# Nanobody mutations against an archaeal signal recognition particle 19 kDa protein

The target was the signal recognition particle 19 kDa protein of an unclassified Candidatus Bathyarchaeota archaeon. Its site combined strands, loops and helices, presenting hydrophobic side chains among basic ones.

Target sequence: MMLASNSKSIMPTNRGRIMHKKDKIILWPIYFDAAKTRGQGRRVPKTLAVPSPRIDELKEAVERLGLKYEMLLEASYPKTPWLKTGALLIDRNEKKNDLVKKVAKQLLKLREKFSSK

Starting nanobody: QVQLVESGGGLVQAGGSLRLSCAASGFTSSILFPAWYRQAPGKEREWVAAIEVLFDDIKYADSVKGRFTISRDNAKNTVYLQMNSLKPEDTAVYYCYVISNGEYWGQGTQVTVSA

This is the structural model for those sequences.
């Protein structure tokens, strides 16, 4: 991001603000729900999903990945406005598909850690 | 000061078209989840259309599929709802909704479709 540490004497036009295009992304628990179809809102393959994910689990997954986040505790996914599942606003530092898959894998790890042996 | 300003509502005959606009200003963060809702007299507010920006995916309520089109212009921070083949059942106050650094609602614009 910083201008002066670069051996080039110009500031790239796409530095910083472009790399953080839009600054944040929103993640809904339904994106990771193994019990939902993609049409209903799931955004990862079922093999990377968990049944009935909760906002607190999503928060823990994001924390373990070291990502900055804010919670919208009363937010509802548009197709199910009566369900106040909440959502996370995540500071974007990488490609969306890579980030979403990292979160999904971390969520799987959390569910495996707490399951019976 | 964050503002959502809706326009384009009005009175139209059945079969007609209207285009709603929602101009967003004062946002310091990107618009992540633009959507339209509507509320008819005596009914609960219902979702109409949304853009899931992360996946470039657009969703519609079944009652409007094929007739309505949501779109956006990122350069203008504006969300649109093109409404075609309007029916009296589409009569409602239409609300713009966005998620950015929080949830935001517009004041609503009246759409009235006469038989």
């Amino acid at each position: 991001m910083m201008l002066a540490s670069n051996s080039k004497s110009i500031m790239p036009t796409n530095r910083g603000r472009i790399m953080h295009k839009k600054d944040k992304i929103i993640l809904w628990p339904i994106y990771f729900d193994a019990a939902k179809t993609r049409g209903q809102g799931r955004r990862v393959p079922k093999t990377l999903a968990v049944p009935s994910p909760r906002i607190d689990e999503l928060k823990e997954a994001v924390e373990r990945l070291g990502l900055k986040y804010e919670m919208l505790l009363e937010a509802s996914y548009p197709k199910t406005p009566w369900l106040k599942t909440g959502a996370l606003l995540i500071d974007r530092n990488e490609k969306k598909n890579d980030l979403v898959k990292k979160v999904a894998k971390q969520l799987l790890k959390l569910r495996e850690k707490f399951s019976s042996k | 000061q964050v503002q959502l300003v809706e326009s384009g509502g009005g009175l139209v005959q059945a079969g007609g078209s209207l285009r709603l606009s929602c101009a967003a200003s004062g946002f310091t963060s990107s618009i992540l989840f633009p959507a339209w809702y509507r509320q008819a007299p005596g009914k609960e507010r219902e979702w109409v259309a949304a853009i899931e920006v992360l996946f470039d995916d657009i969703k519609y309520a079944d009652s409007v599929k094929g007739r309505f089109t949501i779109s956006r212009d990122n350069a203008k921070n504006t969300v649109y709802l093109q409404m075609n083949s309007l029916k009296p059942e589409d009569t409602a106050v239409y609300y713009c909704y966005v998620i950015s650094n929080g949830e935001y609602w517009g004041q609503g614009t009246q759409v009235t479709v006469s038989a």

All structures were modelled, and each outcome describes a computed shift in binding rather than an experimental one. Every candidate was built on, and compared with, the baseline, meaning the best design up to that point. Mutations are in the nanobody, numbered sequentially rather than by an antibody scheme.

## 1. F55W

F55W, in CDR2, scored above the starting design and became the baseline. Phenylalanine had packed against target Y31 and R43. Tryptophan kept the R43 contact, hydrogen-bonded to Y31 and reached helical K96 and V100. Its larger ring and indole NH probably suited this partly polar surface.

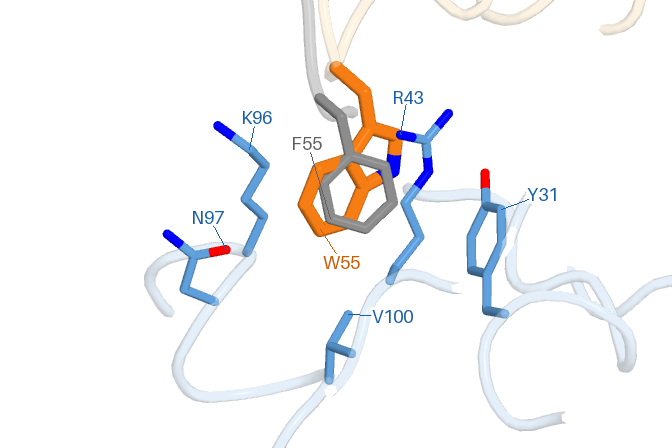
F55W beside target Y31, R43, K96 and V100, with the old side chain gray, the new one orange and the target blue. Each close-up shows one of several predicted models, with close polar atoms joined by dashes; the description keeps to bonds found in a majority of the models.

## 2. E103Q

The CDR3 mutation E103Q scored level with the baseline and was not kept. Glutamate had rested on target A75; glutamine also reached L72 and hydrogen-bonded to the L73 backbone. Nanobody F33 meanwhile lost touch with target Y77, possibly offsetting these additions.

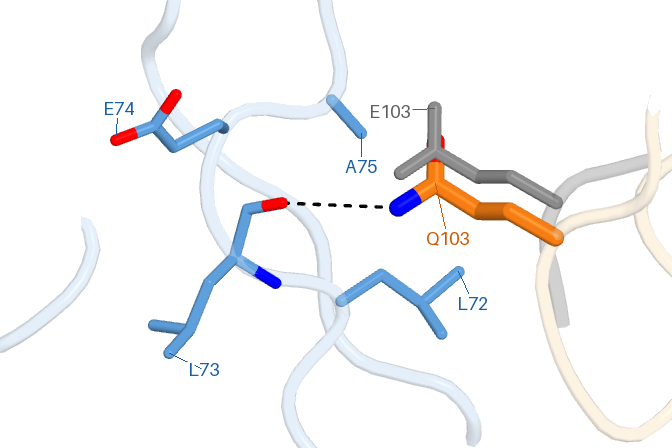
E103Q with target L72, L73 and A75.

## 3. N101Y

With N101Y in CDR3, the candidate scored below the baseline and was discarded. Asparagine had only grazed target K24, E70 and L89, whereas tyrosine packed against K24. Nanobody E52 gained packing on target Y31, and nanobody K59 left target Y77. These changes did not clearly explain the decline.

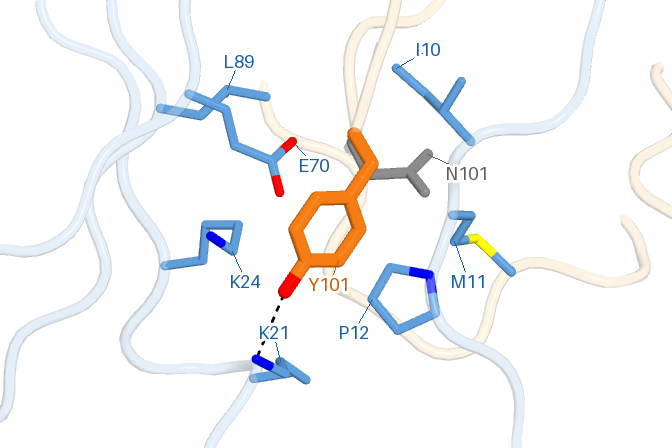
N101Y near target K24, E70 and L89, with the old nanobody overlaid on the new pose.

## 4. T28Q

T28Q, in CDR1, made no appreciable difference and was not retained. Threonine had lacked a stable contact, while glutamine formed a backbone-to-backbone hydrogen bond with target K22. Such a bond does not require a glutamine side chain.

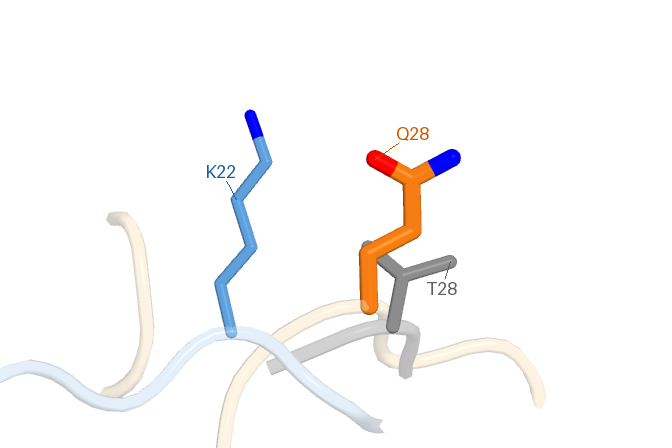
T28Q beside target K22.

## 5. E52N and W55F

Together, the CDR2 mutations E52N and W55F scored far below the baseline and were rejected. No reliable pose emerged. Nanobody E52 had formed a salt bridge with target R43 and hydrogen bonds with Y31 and Y77. Since the starting design had accommodated F55, losing the glutamate was the likelier cause, although this pair did not isolate it.

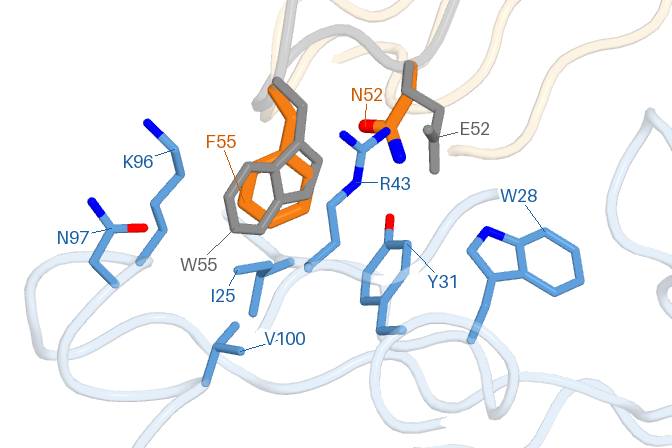
E52N and W55F overlaid on the baseline pose, near target Y31, R43 and K96.

## 6. F33D

F33D, in CDR1, scored about even with the baseline, which stayed in place. Phenylalanine had packed against target W28, Y77 and P78; aspartate merely brushed I26 and W28. Nanobody K65 also ceased to lie near the like-charged target K79, which may have compensated. The aromatic ring appeared dispensable.

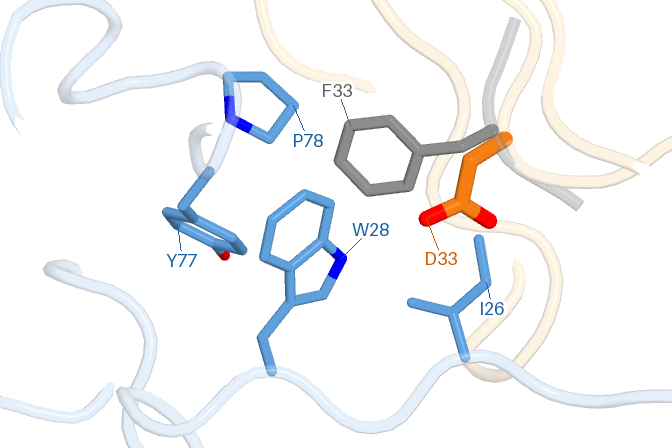
F33D among target I26, W28, Y77 and P78.

## 7. E52S

On its own, E52S scored far below the baseline and was dropped. Again, the complex could not be modelled with confidence. Short, neutral serine presumably could not replace glutamate's links to target Y31, R43 and Y77, suggesting that this CDR2 position anchored the interface.

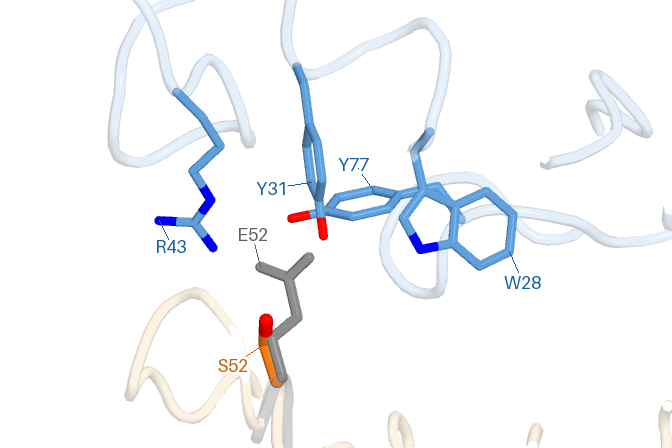
E52S overlaid on the baseline pose, with target Y31, R43 and Y77.

## 8. L54Q

The CDR2 candidate L54Q scored above the baseline and replaced it. Leucine had packed against target I25 and hydrogen-bonded to K96 through its own backbone. Glutamine preserved both contacts, packed against I26, and added hydrogen bonds to the target's I26 backbone and Y31. Its amide probably satisfied polar groups that leucine could not.

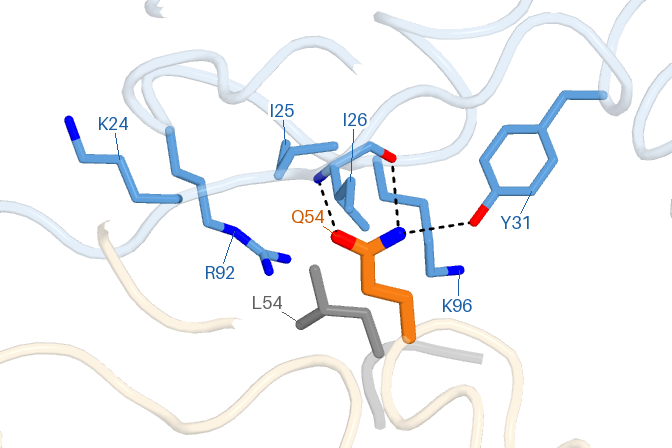
L54Q with target I25, I26, Y31 and K96.

## 9. E103Q

Tried on the new baseline, E103Q again scored about the same and was left out. Glutamate now packed against target L72; glutamine added A75 and the hydrogen bond to the L73 backbone. Either charge state seemed acceptable here.

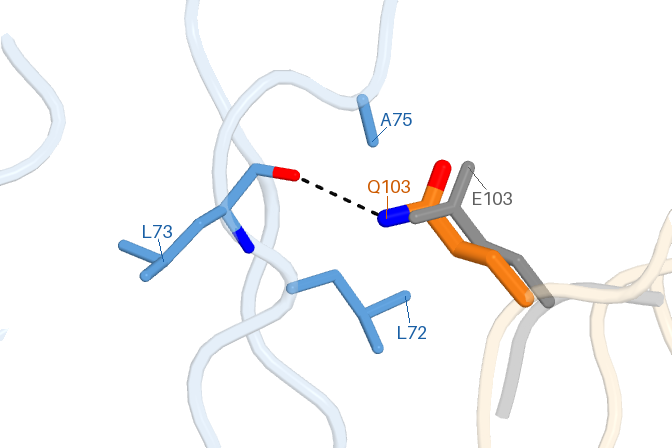
E103Q beside target L72, L73 and A75.

## 10. Y97E

Y97E, at the base of CDR3, scored below the baseline and was set aside. Tyrosine had scarcely contacted target A75, and glutamate found no lasting partner. The pose shifted, however: nanobody I99 and E103 left target L72, and nanobody K59 left target Y77. The tyrosine may have supported the binding geometry indirectly.

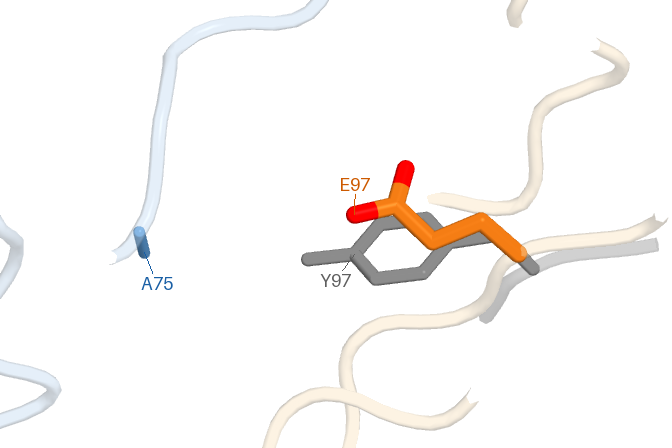
Y97E near target A75.

## 11. Y97L

Y97L also scored below the baseline and was not adopted. Leucine skimmed target P78 instead of A75, and the pose moved again. Nanobody Y37 gained contacts with target P78 and P81, but nanobody A50 and Q54 lost packing on target P78 and I26, respectively. Hydrophobicity alone apparently could not replace the ring.

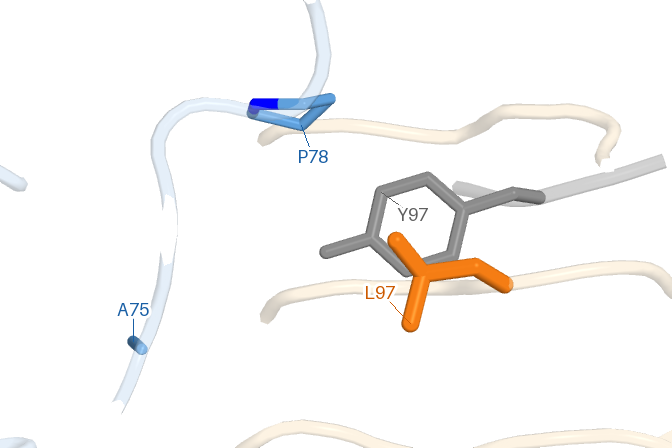
Y97L with target A75 and P78.

## 12. A50Y and D57Q

Combining A50Y and D57Q in CDR2 gave a candidate that scored below the baseline and went no further. Tyrosine extended alanine's contact with target P78 to K79, but glutamine gave up aspartate's salt bridge with target R43. Nanobody Q54 and W55 both lost hydrogen bonds to target Y31. Added bulk, lost charge or both could have been responsible.

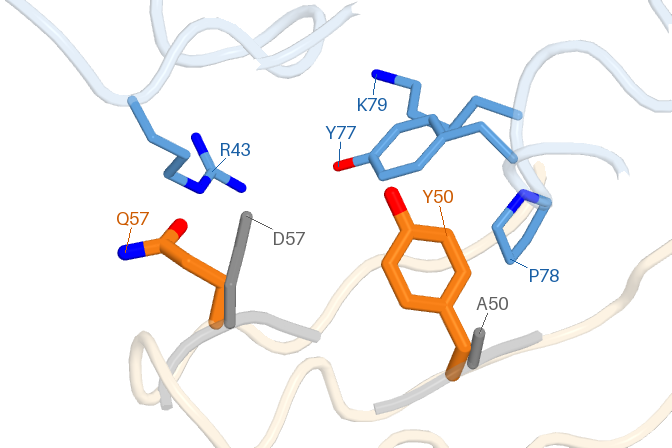
A50Y and D57Q near target R43, P78 and K79.

## 13. S29Y and F33L

The CDR1 pair S29Y and F33L scored above the baseline, and both were carried forward. Serine had hydrogen-bonded to the target K22 backbone. Tyrosine instead packed against K22 and K24, whose long aliphatic stems can accommodate a ring, while nanobody S30 gained a backbone bond to target K22. Leucine preserved phenylalanine's contacts with target W28 and P78. Neither mutation could be credited separately.

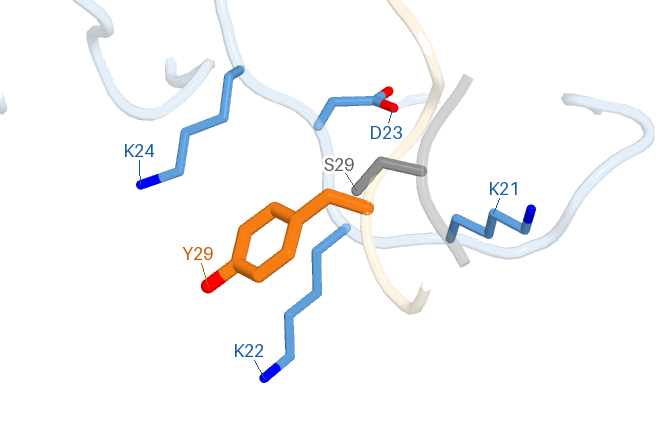
S29Y beside target K22 and K24.

## 14. L32P and D57S

L32P in CDR1 with D57S in CDR2 scored below the baseline, so neither was kept. Proline packed against target K24 and I26 as leucine had, but serine lost aspartate's salt bridge to R43. The pose shifted, and nanobody Q54 lost its hydrogen bond to target Y31 and its packing on K96. The missing charge plausibly contributed, as might proline's backbone constraint.

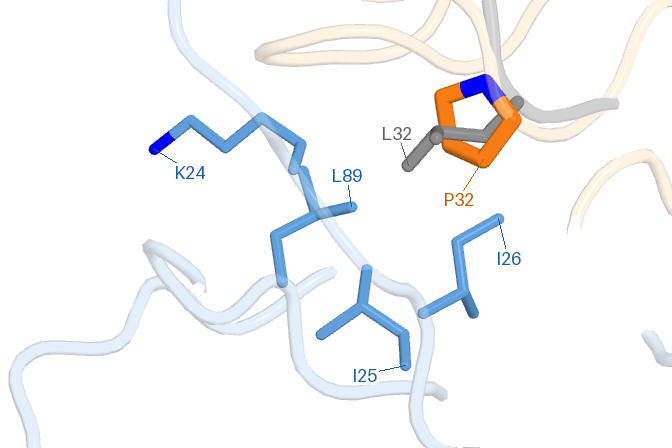
L32P with target K24 and I26.

## 15. W55Y

W55Y scored on a par with the baseline, and tryptophan was retained. Tyrosine still packed against target Y31, R43 and K96, but hydrogen-bonded to N97 instead of Y31. Nanobody Q54 traded contacts with target I25, I26 and Y31 for hydrogen bonds to K96 and the K24 backbone. Either hydrogen-bonding aromatic seemed to serve.

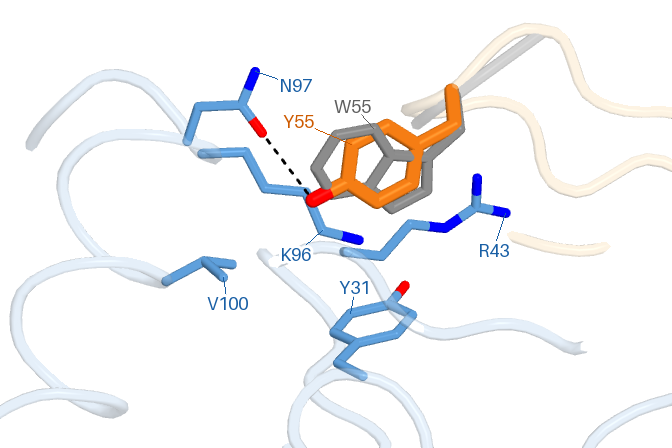
W55Y among target Y31, R43, K96 and N97.

## 16. Q54Y and W55E

The candidate carrying Q54Y and W55E scored far below the baseline and was rejected. Tyrosine engaged target D23 and R92 in place of I25, I26, Y31 and K96. Glutamate formed salt bridges with target R43 and K96 but lacked tryptophan's contacts with Y31 and N97, and nanobody D57 lost its own bridge to target R43. The new charge pairs apparently could not compensate for the disrupted CDR2 network.

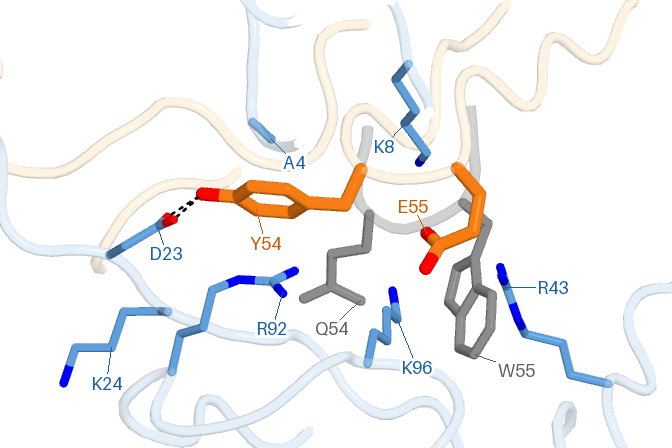
Q54Y and W55E near target D23, R43, R92 and K96, with the old nanobody overlaid on the new pose.

## 17. Y29D and E52D

Y29D with E52D scored far below the baseline and was discarded. In CDR1, aspartate lost tyrosine's packing on target K22 and K24. In CDR2, D52 kept the salt bridge to target R43 and the hydrogen bond to Y31, but no longer packed against Y31 or reached Y77. Side-chain length may therefore have mattered alongside charge, although the two mutations were not separated.

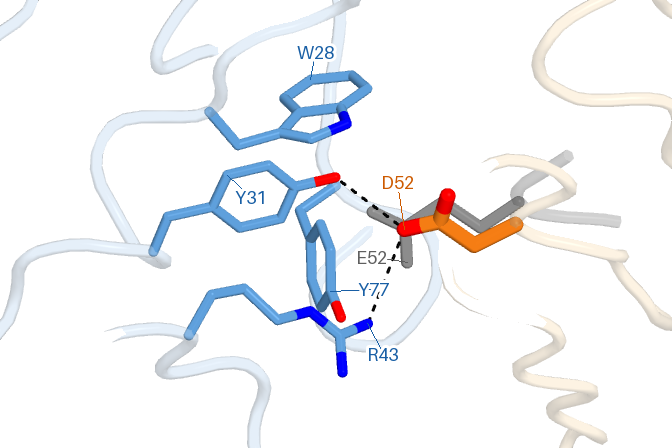
E52D with target Y31, R43 and Y77.

## What the predictions favored

The best design was candidate 13, carrying S29Y, F33L, L54Q and F55W. It scored far above the starting nanobody, with a confidently modelled interface.

Final nanobody: QVQLVESGGGLVQAGGSLRLSCAASGFTYSILLPAWYRQAPGKEREWVAAIEVQWDDIKYADSVKGRFTISRDNAKNTVYLQMNSLKPEDTAVYYCYVISNGEYWGQGTQVTVSA

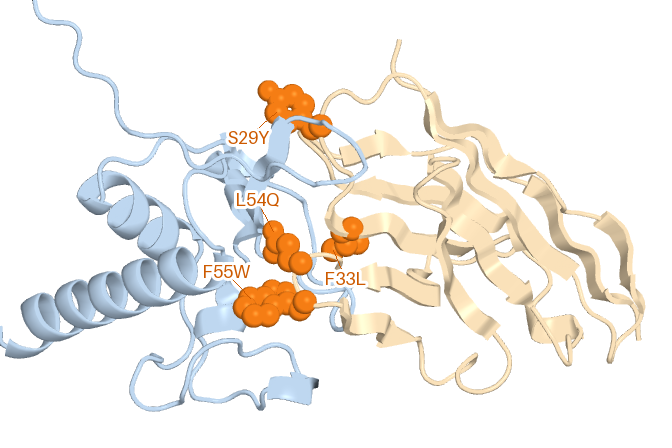
The final complex, with the target pale blue, the nanobody pale orange and side chains differing from the start shown as orange spheres.

The predictions favored a CDR2 network around target Y31, R43, Y77 and K96. This called for glutamate at nanobody position 52, glutamine at 54, tryptophan or tyrosine at 55, and probably aspartate at 57. Around that core, nanobody Y29 and L32 covered the target's K22–I26 strand, L33 and I99 met target W28, and framework W47 and CDR2 A50 lay against target P78. Nanobody positions 28, 33 and 103 tolerated the substitutions tried.

The changes to avoid were shortening or neutralizing nanobody E52, replacing Y97 with glutamate or leucine, and placing tyrosine at 101. Paired mutations that removed D57, or replaced both Q54 and W55, were also disfavored. Extra contacts alone did not ensure better predicted binding, particularly when the CDR2 network was disturbed.